A helical minibinder against a bacterial STAS domain

The target is a STAS domain-containing protein from the Bacillaceae, possibly a single domain of a longer chain.

Target sequence: MPPYDGLLPSPHSETISSELSIPIVKVTDTIAILPLIGDINSARAKDLMERSLSQGSALGLSYLIIDLSGVTVVDTMVADQLFKVVAALKLAGIQVVLTGIRPEIAQTMVNLGIVIKHIPTFASLHTALIQLQKQKSILRN

The site runs from a stretch of loop (residues 20 to 28), across strand residues Ile33, Pro35 and Asp67 and the nearby Ile37, to a helix bearing Leu125, His126, Leu129, Ile130, Gln133 and Lys134. The 78-residue binder meets it with its first and third helices.

Starting binder: SEESEKQIRAYMRILANAAIGLIKHLIKEEEEKGGESEETKEKIKRLKELAKDIKEAFENGDLEKLVDYIKELFKFLQ

Here is the predicted structure of the unmutated complex.
């Protein structure tokens, strides 16, 4: 069987790609969670943007909670890509909320001149969920 | 792969921890309403059962069940 770059039969390739793509978990009609885990390179950041926009629209989201507790390294490229995702989602009507920013990651972001203005943050996922549901209830009234 | 399995386990741990934190919050809220009514007792009982179910799904590596239990939990927020 000749090796054929990029044309190998795909079931193993699909499994690997699927396992690298962390699913978005819808928790209410309008709120979903996306944990980020490990290192995020440009390809994963692009995949994150495309999946977040596509799934956010299909799911009818108003809020996406992006949890950073599994993120161990931050540099300006990763931060820039995250902010591009946040901006794109906001244009699509989806407010991003950040959770789980470890103190050492926050210090690194300050040292790199990375500013998180106008993005709501919470210490934990469950706190964010409680607060977002409270805001939704108030608005409905 | 081993790396993919580690990422899935980390994902499940983050979800399970969030769910347990939320359950503790909701039980405290129900207890503050006065835990004497039958409705309050049933809600607390179900929340405790969900905590056990979530822990078991995490221990068994059953992501599908974990997500289903978490969705049931989030109905308490609506």
């Amino acid at each position: 069987m000749p090796p054929y770059d990029g044309l190998l039969p795909s079931p193993h390739s699909e499994t690997i790609s699927s396992e690298l793509s962390i699913p978005i978990v819808k928790v209410t009609d309008t709120i979903a969670i996306l944990p980020l885990i490990g290192d995020i390179n440009s390809a994963r950041a692009k995949d994150l943007m495309e999946r977040s926009l596509s799934q956010g629209s299909a799911l009818g989201l108003s809020y996406l909670i992006i949890d950073l507790s599994g993120v161990t390294v931050v540099d300006t490229m990763v931060a820039d890509q995250l902010f591009k995702v946040v901006a794109a989602l906001k244009l699509a009507g989806i407010q991003v909320v950040l959770t789980g920013i470890r103190p050492e990651i926050a210090q690194t972001m300050v040292n790199l001149g990375i500013v998180i203005k106008h993005i709501p943050t919470f210490a934990s996922l469950h706190t964010a969920l409680i607060q977002l549901q409270k805001q939704k209830s108030i608005l409905r009234n | 792969s081993e790396e993919s399995e580690k990422q899935i386990r980390a994902y499940m741990r983050i979800l399970a921890n969030a769910a347990i934190g939320l359950i503790k919050h909701l039980i405290k809220e129900e207890e503050e309403k006065g835990g004497e009514s039958e409705e309050t007792k049933e809600k607390i009982k179900r929340l405790k059962e969900l905590a056990k179910d979530i822990k078991e799904a995490f221990e068994n590596g059953d992501l599908e069940k974990l997500v289903d239990y978490i969705k049931e939990l989030f109905k308490f927020l609506q």

Both the structures and the changes in binding are computed for each variant, not measured. Each mutant is compared with the reference, the best design so far. Substituted residues belong to the binder, and the residues they touch belong to the target.

The first mutant, p.Phe74Tyr, alters a third-helix ring that rests on Val27 and Leu129. It comes out behind in the prediction and cannot be placed reliably on the target. The added hydroxyl probably suits these nonpolar neighbours poorly.

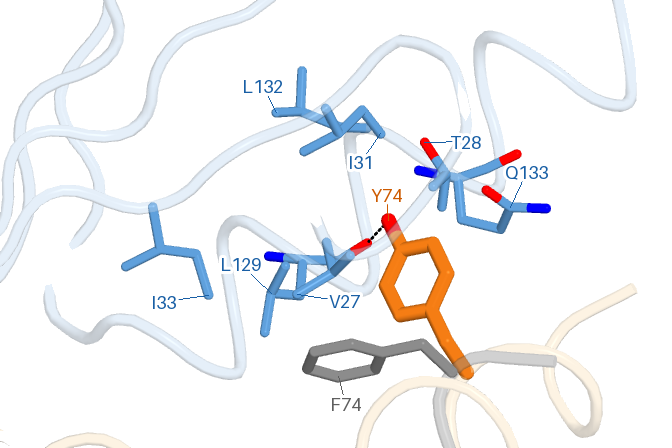
p.Phe74Tyr near Val27 and Leu129, with the old side chain gray, the new one orange and target residues blue. Each close-up shows one of several predicted models, with close polar atoms joined by dashes; some don't hold up in repeat predictions, and the text doesn't count them.

The next mutant combines p.Ser4Ile, p.Tyr11Gln and p.Phe74Trp. Ser4 has no lasting contact, whereas Tyr11, on the first helix, lies against Ile22, Pro23, Val25, Pro35 and Ile37 and hydrogen-bonds to the Pro23 backbone. The modelled interaction gets weaker, and the docking is uncertain. Losing the tyrosine ring is a plausible cause, though Phe74 changes too.

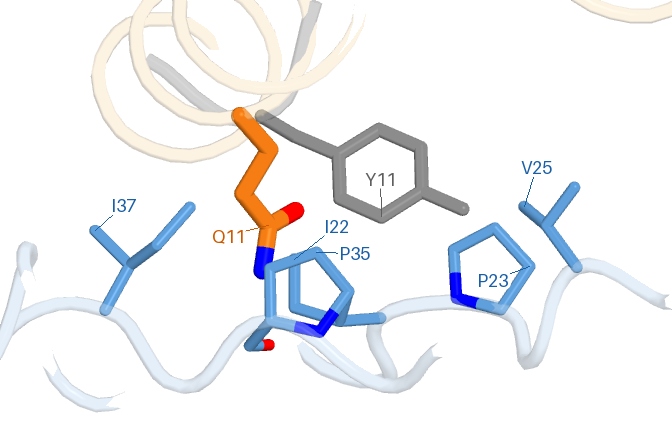
p.Tyr11Gln overlaid on the reference pose, beside Pro23, Pro35 and Ile37.

In p.Leu15Met, p.Lys71Gly and p.Gln78Lys, the leucine sits on Ile33, the lysine grazes Lys26, and the terminal glutamine brushes Thr28 and Gln133. The set is expected to hurt, and no clear arrangement emerges. Glycine may loosen the third helix, among other possibilities.

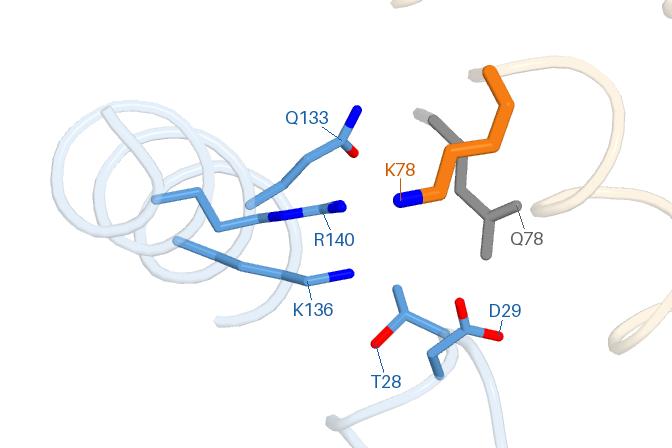
p.Gln78Lys near Thr28, Gln133 and Lys136.

The substitution p.Ile14Val shortens a side chain touching Pro35 and Ile37. Predicted binding is about unchanged, and the reference stays. Valine keeps Pro35 but loses Ile37, while binder Val67 picks up target Val25, perhaps in compensation.

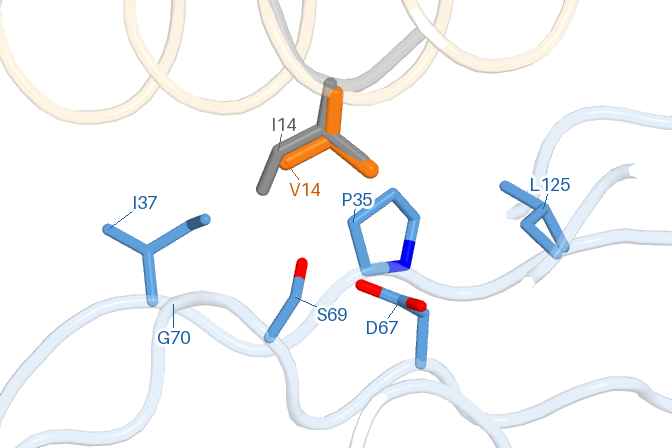
p.Ile14Val beside Pro35 and Ile37.

Three marginal contacts change in p.Gln7Trp, p.Gly21Arg and p.Gln78Leu: Gln7 skims Glu19, Ile37 and Arg44, Gly21 skims His126, and Gln78 skims Thr28 and Gln133. The result is a predicted loss, without a dependable pose. Tryptophan or arginine may be too large for the space available.

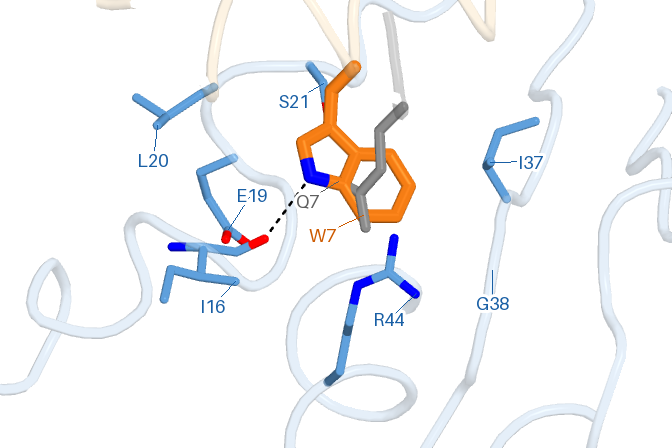
p.Gln7Trp near Glu19, Ile37 and Arg44.

Another mutant joins p.Ser1Gln, at a residue clear of the target, to p.Tyr11Trp, at the ring by Pro23, and p.Leu22Ser, at a leucine resting on Ile130. It is predicted to weaken binding, and its placement is unresolved. Tryptophan lacks the tyrosine hydroxyl and serine offers little nonpolar surface, so either could be responsible.

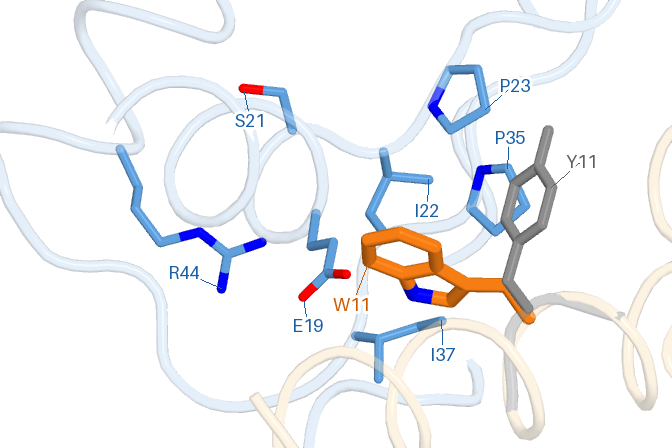
p.Tyr11Trp overlaid on the reference pose, near Ile22, Pro23 and Pro35.

With p.Leu22Met, only the contact with Ile130 is directly altered. The modelled interaction gets stronger, and this mutant becomes the reference. Methionine reaches His126 and Leu129 as well as Ile130, probably because its flexible, unbranched chain can follow the target helix. The binder also shifts: its Glu29 forms a salt bridge with Lys134, its Val67 meets Val25, and its Phe74 meets Gln133.

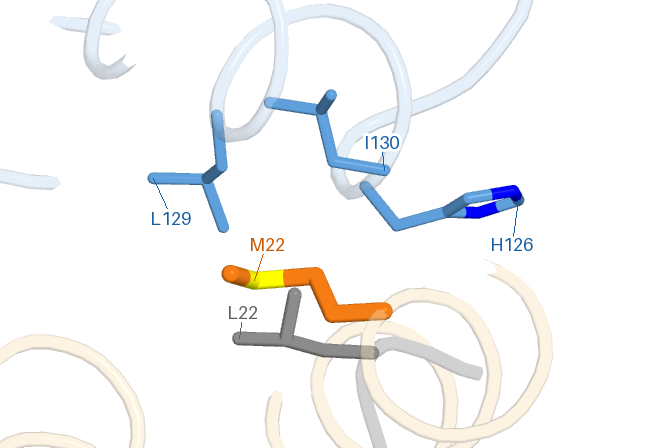
p.Leu22Met beside His126, Leu129 and Ile130.

The substitution p.Glu3Leu replaces an early first-helix residue with no stable partner on the target. It comes out far behind in the prediction. Leucine only grazes Ser21 and Pro23, and the binder moves, bringing its Gln7 onto Ile37. These contacts do not explain the loss.

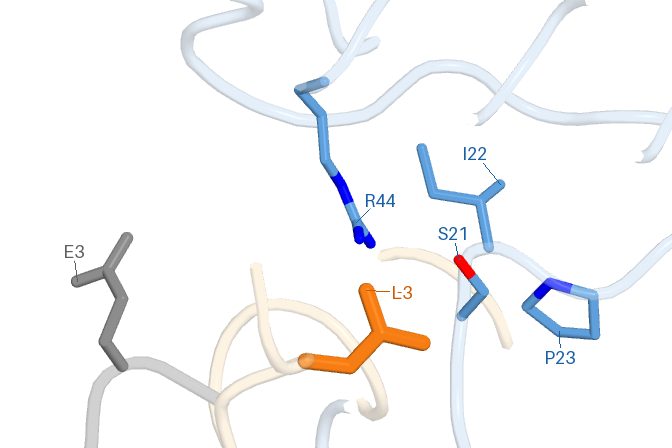
p.Glu3Leu near Ser21 and Pro23, with the old binder overlaid on the new pose.

In p.Ala10Ser, a hydroxyl is added to a methyl group that lies on Ile37. A large predicted loss follows, with no reliable docking. Isoleucine offers the hydroxyl no hydrogen bond, and serine favors a helix less than alanine does; both may contribute.

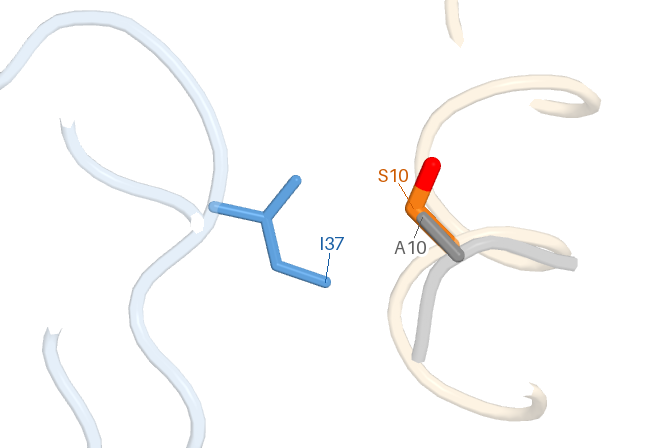
p.Ala10Ser beside Ile37.

The combination p.His25Ile, p.Glu29Tyr and p.Lys71Phe replaces residues that respectively touch Ile130, pair with Lys134 and lean on Val27. It is expected to hurt badly, and the complex is poorly defined. Tyrosine cannot keep the salt bridge, although that effect is not isolated.

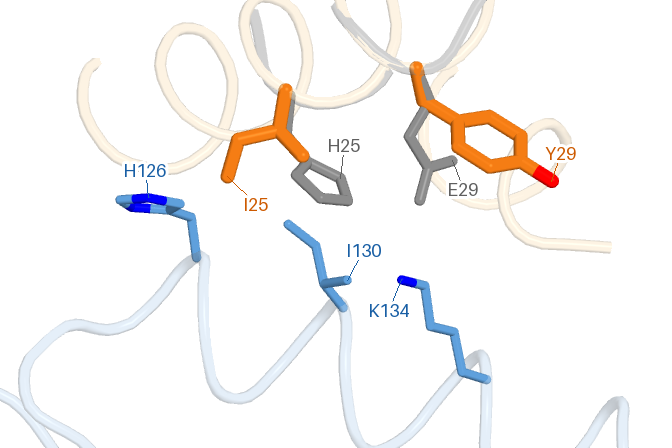
p.Glu29Tyr and p.His25Ile overlaid on the reference pose, near Ile130 and Lys134.

In p.Glu2Pro, p.Ile8Leu and p.His25Tyr, only the histidine has a steady contact, with Ile130. The mutant comes out ahead in the prediction, and all three substitutions are carried forward. Tyr25 keeps Ile130 and adds a hydrogen bond to Lys134, while binder Tyr11 loses target Ile22. Pro2 and Leu8 stay off the target, so the longer reach of tyrosine is a likely but unproven explanation.

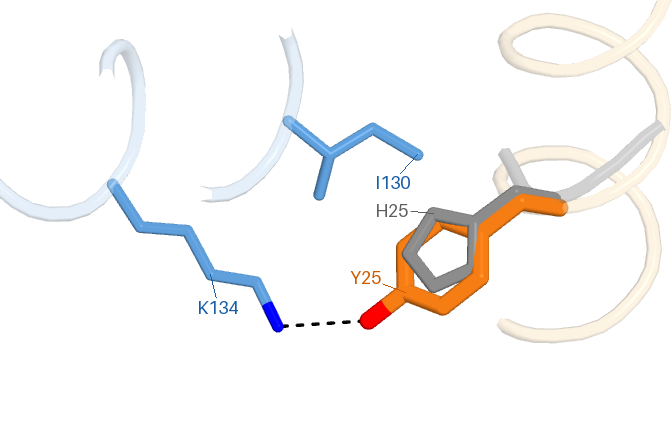
p.His25Tyr beside Ile130 and Lys134.

Three rings are replaced by p.Tyr11Ile, p.Tyr25Met and p.Phe74Ser: the first lies by Pro23 and Pro35, the second by Ile130 and Lys134, and the third on Val27, Thr28, Leu129 and Gln133. The modelled interaction gets much weaker, with no settled pose. Giving up two hydrogen bonds and so much packing at once is presumably too costly.

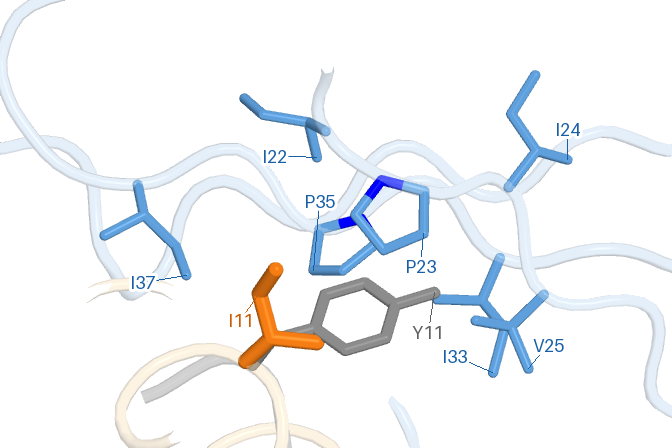
p.Tyr11Ile among Pro23, Val25, Pro35 and Ile37.

The substitution p.Phe74Glu puts a carboxylate where the ring meets those same four residues. It is predicted to weaken binding greatly, and the binder's position becomes uncertain. As with tyrosine here, polarity beside Val27 and Leu129 seems unwelcome, and a charge is especially costly to strip of water.

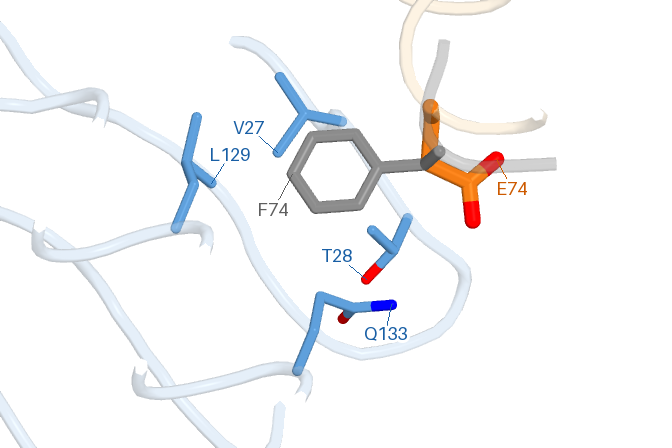
p.Phe74Glu near Val27, Thr28, Leu129 and Gln133.

The set p.Ala18Gly, p.Lys71Asn and p.Gln78Asp changes an alanine lying on Leu125 and His126, the lysine on Val27, and a terminus brushing Gln133 and Lys136. The predicted loss is large, and no trustworthy complex forms. Two packing side chains shrink together, which may leave the interface underfilled.

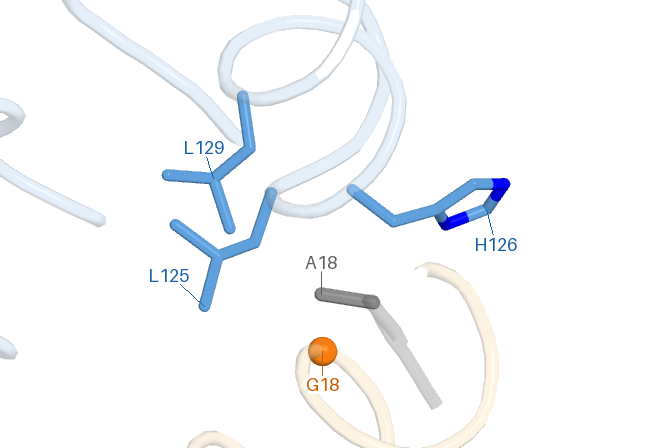
p.Ala18Gly beside Leu125, His126 and Leu129.

In p.Tyr11Met, p.Met22Arg and p.Gln78Thr, the outgoing residues are the ring by Pro23, the methionine across His126, Leu129 and Ile130, and the lightly engaged terminus. This mutant falls far behind in the prediction and has no well-defined pose. A lost ring and a charge against the nonpolar helix face are both plausible causes.

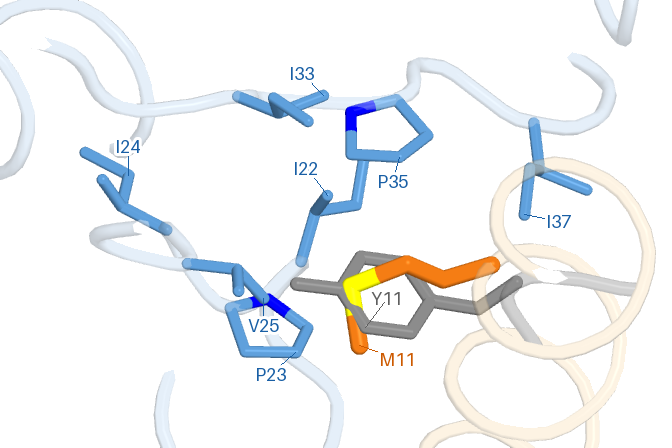
p.Tyr11Met overlaid on the reference pose, near Pro23, Val25 and Pro35.

On its own, p.Gln78Asp changes just the residue brushing Gln133 and Lys136. It is expected to help and enters the reference. Aspartate only skims Gln133, but the binder shifts and its Tyr11 regains Ile22. Attraction to the target's nearby Lys136 and Arg140 is conceivable, though no salt bridge appears.

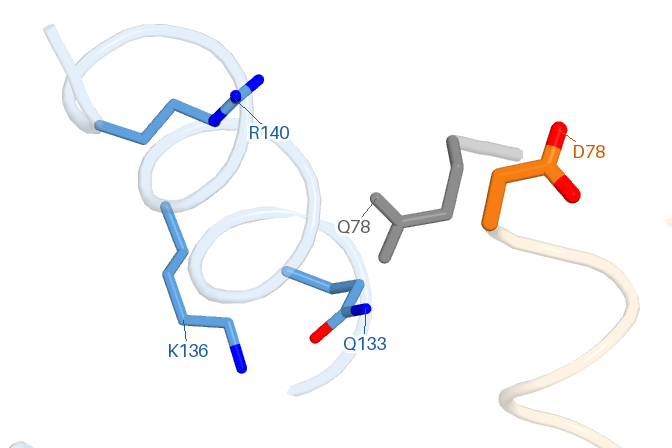
p.Gln78Asp near Gln133, Lys136 and Arg140.

Taken singly, p.Ala18Gly removes the methyl group on Leu125 and His126. The modelled interaction gets far weaker. Glycine merely grazes those residues and Leu129, and the pose moves. Binder Ile14 gains Asp67 and Met22 trades His126 for Gln133, while Glu29 loses its salt bridge and Leu77 loses Ile130. In this background, the methyl seems to help hold the helix in position.

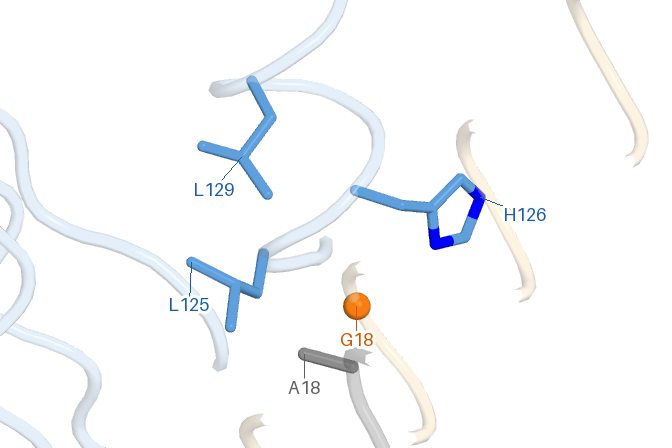
p.Ala18Gly near Leu125, His126 and Leu129.

The mutant carrying p.Ser1Ala, p.Leu15Ile and p.Ala18Ser alters the free first residue, the leucine on Ile33 and the same alanine. It is expected to hurt considerably. Ser18 keeps both neighbours and hydrogen-bonds to the His126 backbone, but Ile15 leaves Ile33 and only brushes Val25. The new bond may not repay the lost packing.

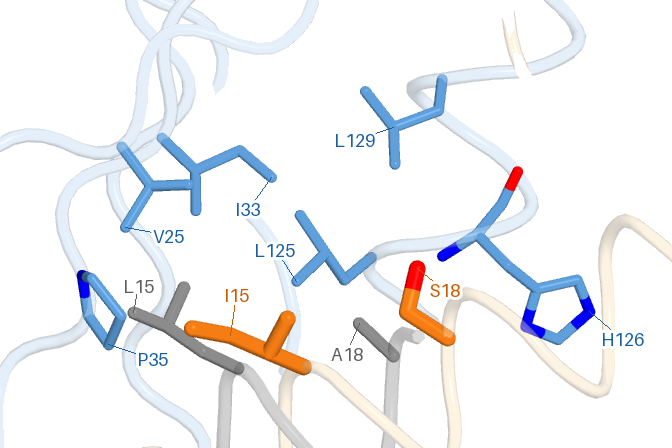
p.Ala18Ser and p.Leu15Ile near Val25, Ile33, Leu125 and His126.

In p.Ile14Thr, p.Ala18Gly and p.Leu26Phe, the isoleucine touches Pro35 and Ile37, the alanine touches Leu125 and His126, and the leucine has no lasting contact. Together they are predicted to strengthen binding, and all are kept. Thr14 lies on Pro35 and Asp67, Gly18 again makes only faint contact, and Phe26 settles on Ile130 and Lys134. Binder Leu15 gains Pro35, Met22 trades His126 for Gln133, and Leu77 loses Ile130 but hydrogen-bonds through its backbone to Gln133. The Glu29 salt bridge survives. Threonine and phenylalanine may support a fit that glycine alone cannot, but their shares cannot be separated.

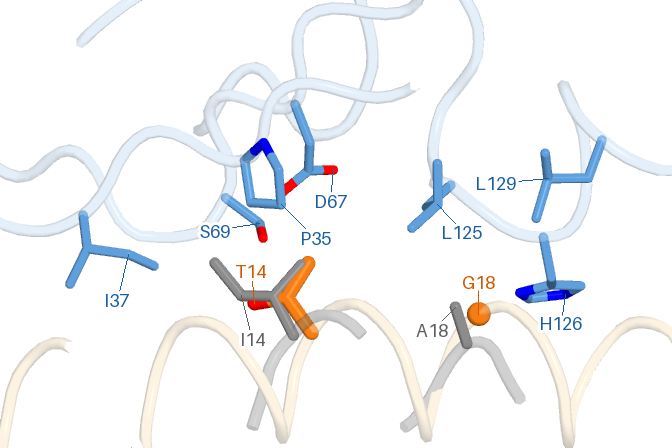
p.Ile14Thr and p.Ala18Gly near Pro35, Asp67, Leu125 and His126.

This mutant is the best design overall, far ahead of the start in the prediction and with a confidently modelled interface. It carries p.Glu2Pro, p.Ile8Leu, p.Ile14Thr, p.Ala18Gly, p.Leu22Met, p.His25Tyr, p.Leu26Phe and p.Gln78Asp.

Final binder: SPESEKQLRAYMRTLANGAIGMIKYFIKEEEEKGGESEETKEKIKRLKELAKDIKEAFENGDLEKLVDYIKELFKFLD

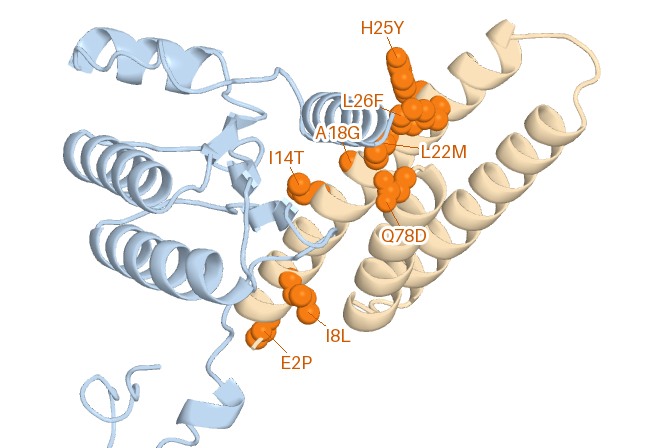
The final complex, with the target pale blue, the binder pale orange and side chains that differ from the start as orange spheres.

The predictions favor a nonpolar core with polar contacts at its edge. Toward the target's loop and strands, they favor binder Ala10 on Ile37, Tyr11 by Pro23 and Pro35, and Leu15 on Ile33, although the last two are replaced only in combinations. Phe74 covers Val27 and Leu129. Along the target helix, they favor flexible Met22 across Leu129 and Ile130, the rings of Tyr25 and Phe26 over Ile130, and Tyr25 and Glu29 as polar partners for Lys134, with aspartate at the binder's end. Position 14 accepts a smaller branched side chain, and glycine at 18 comes out ahead only alongside Thr14 and Phe26. The predictions argue against added polarity at positions 10 and 74, leucine at position 3, and replacing several interface rings at once.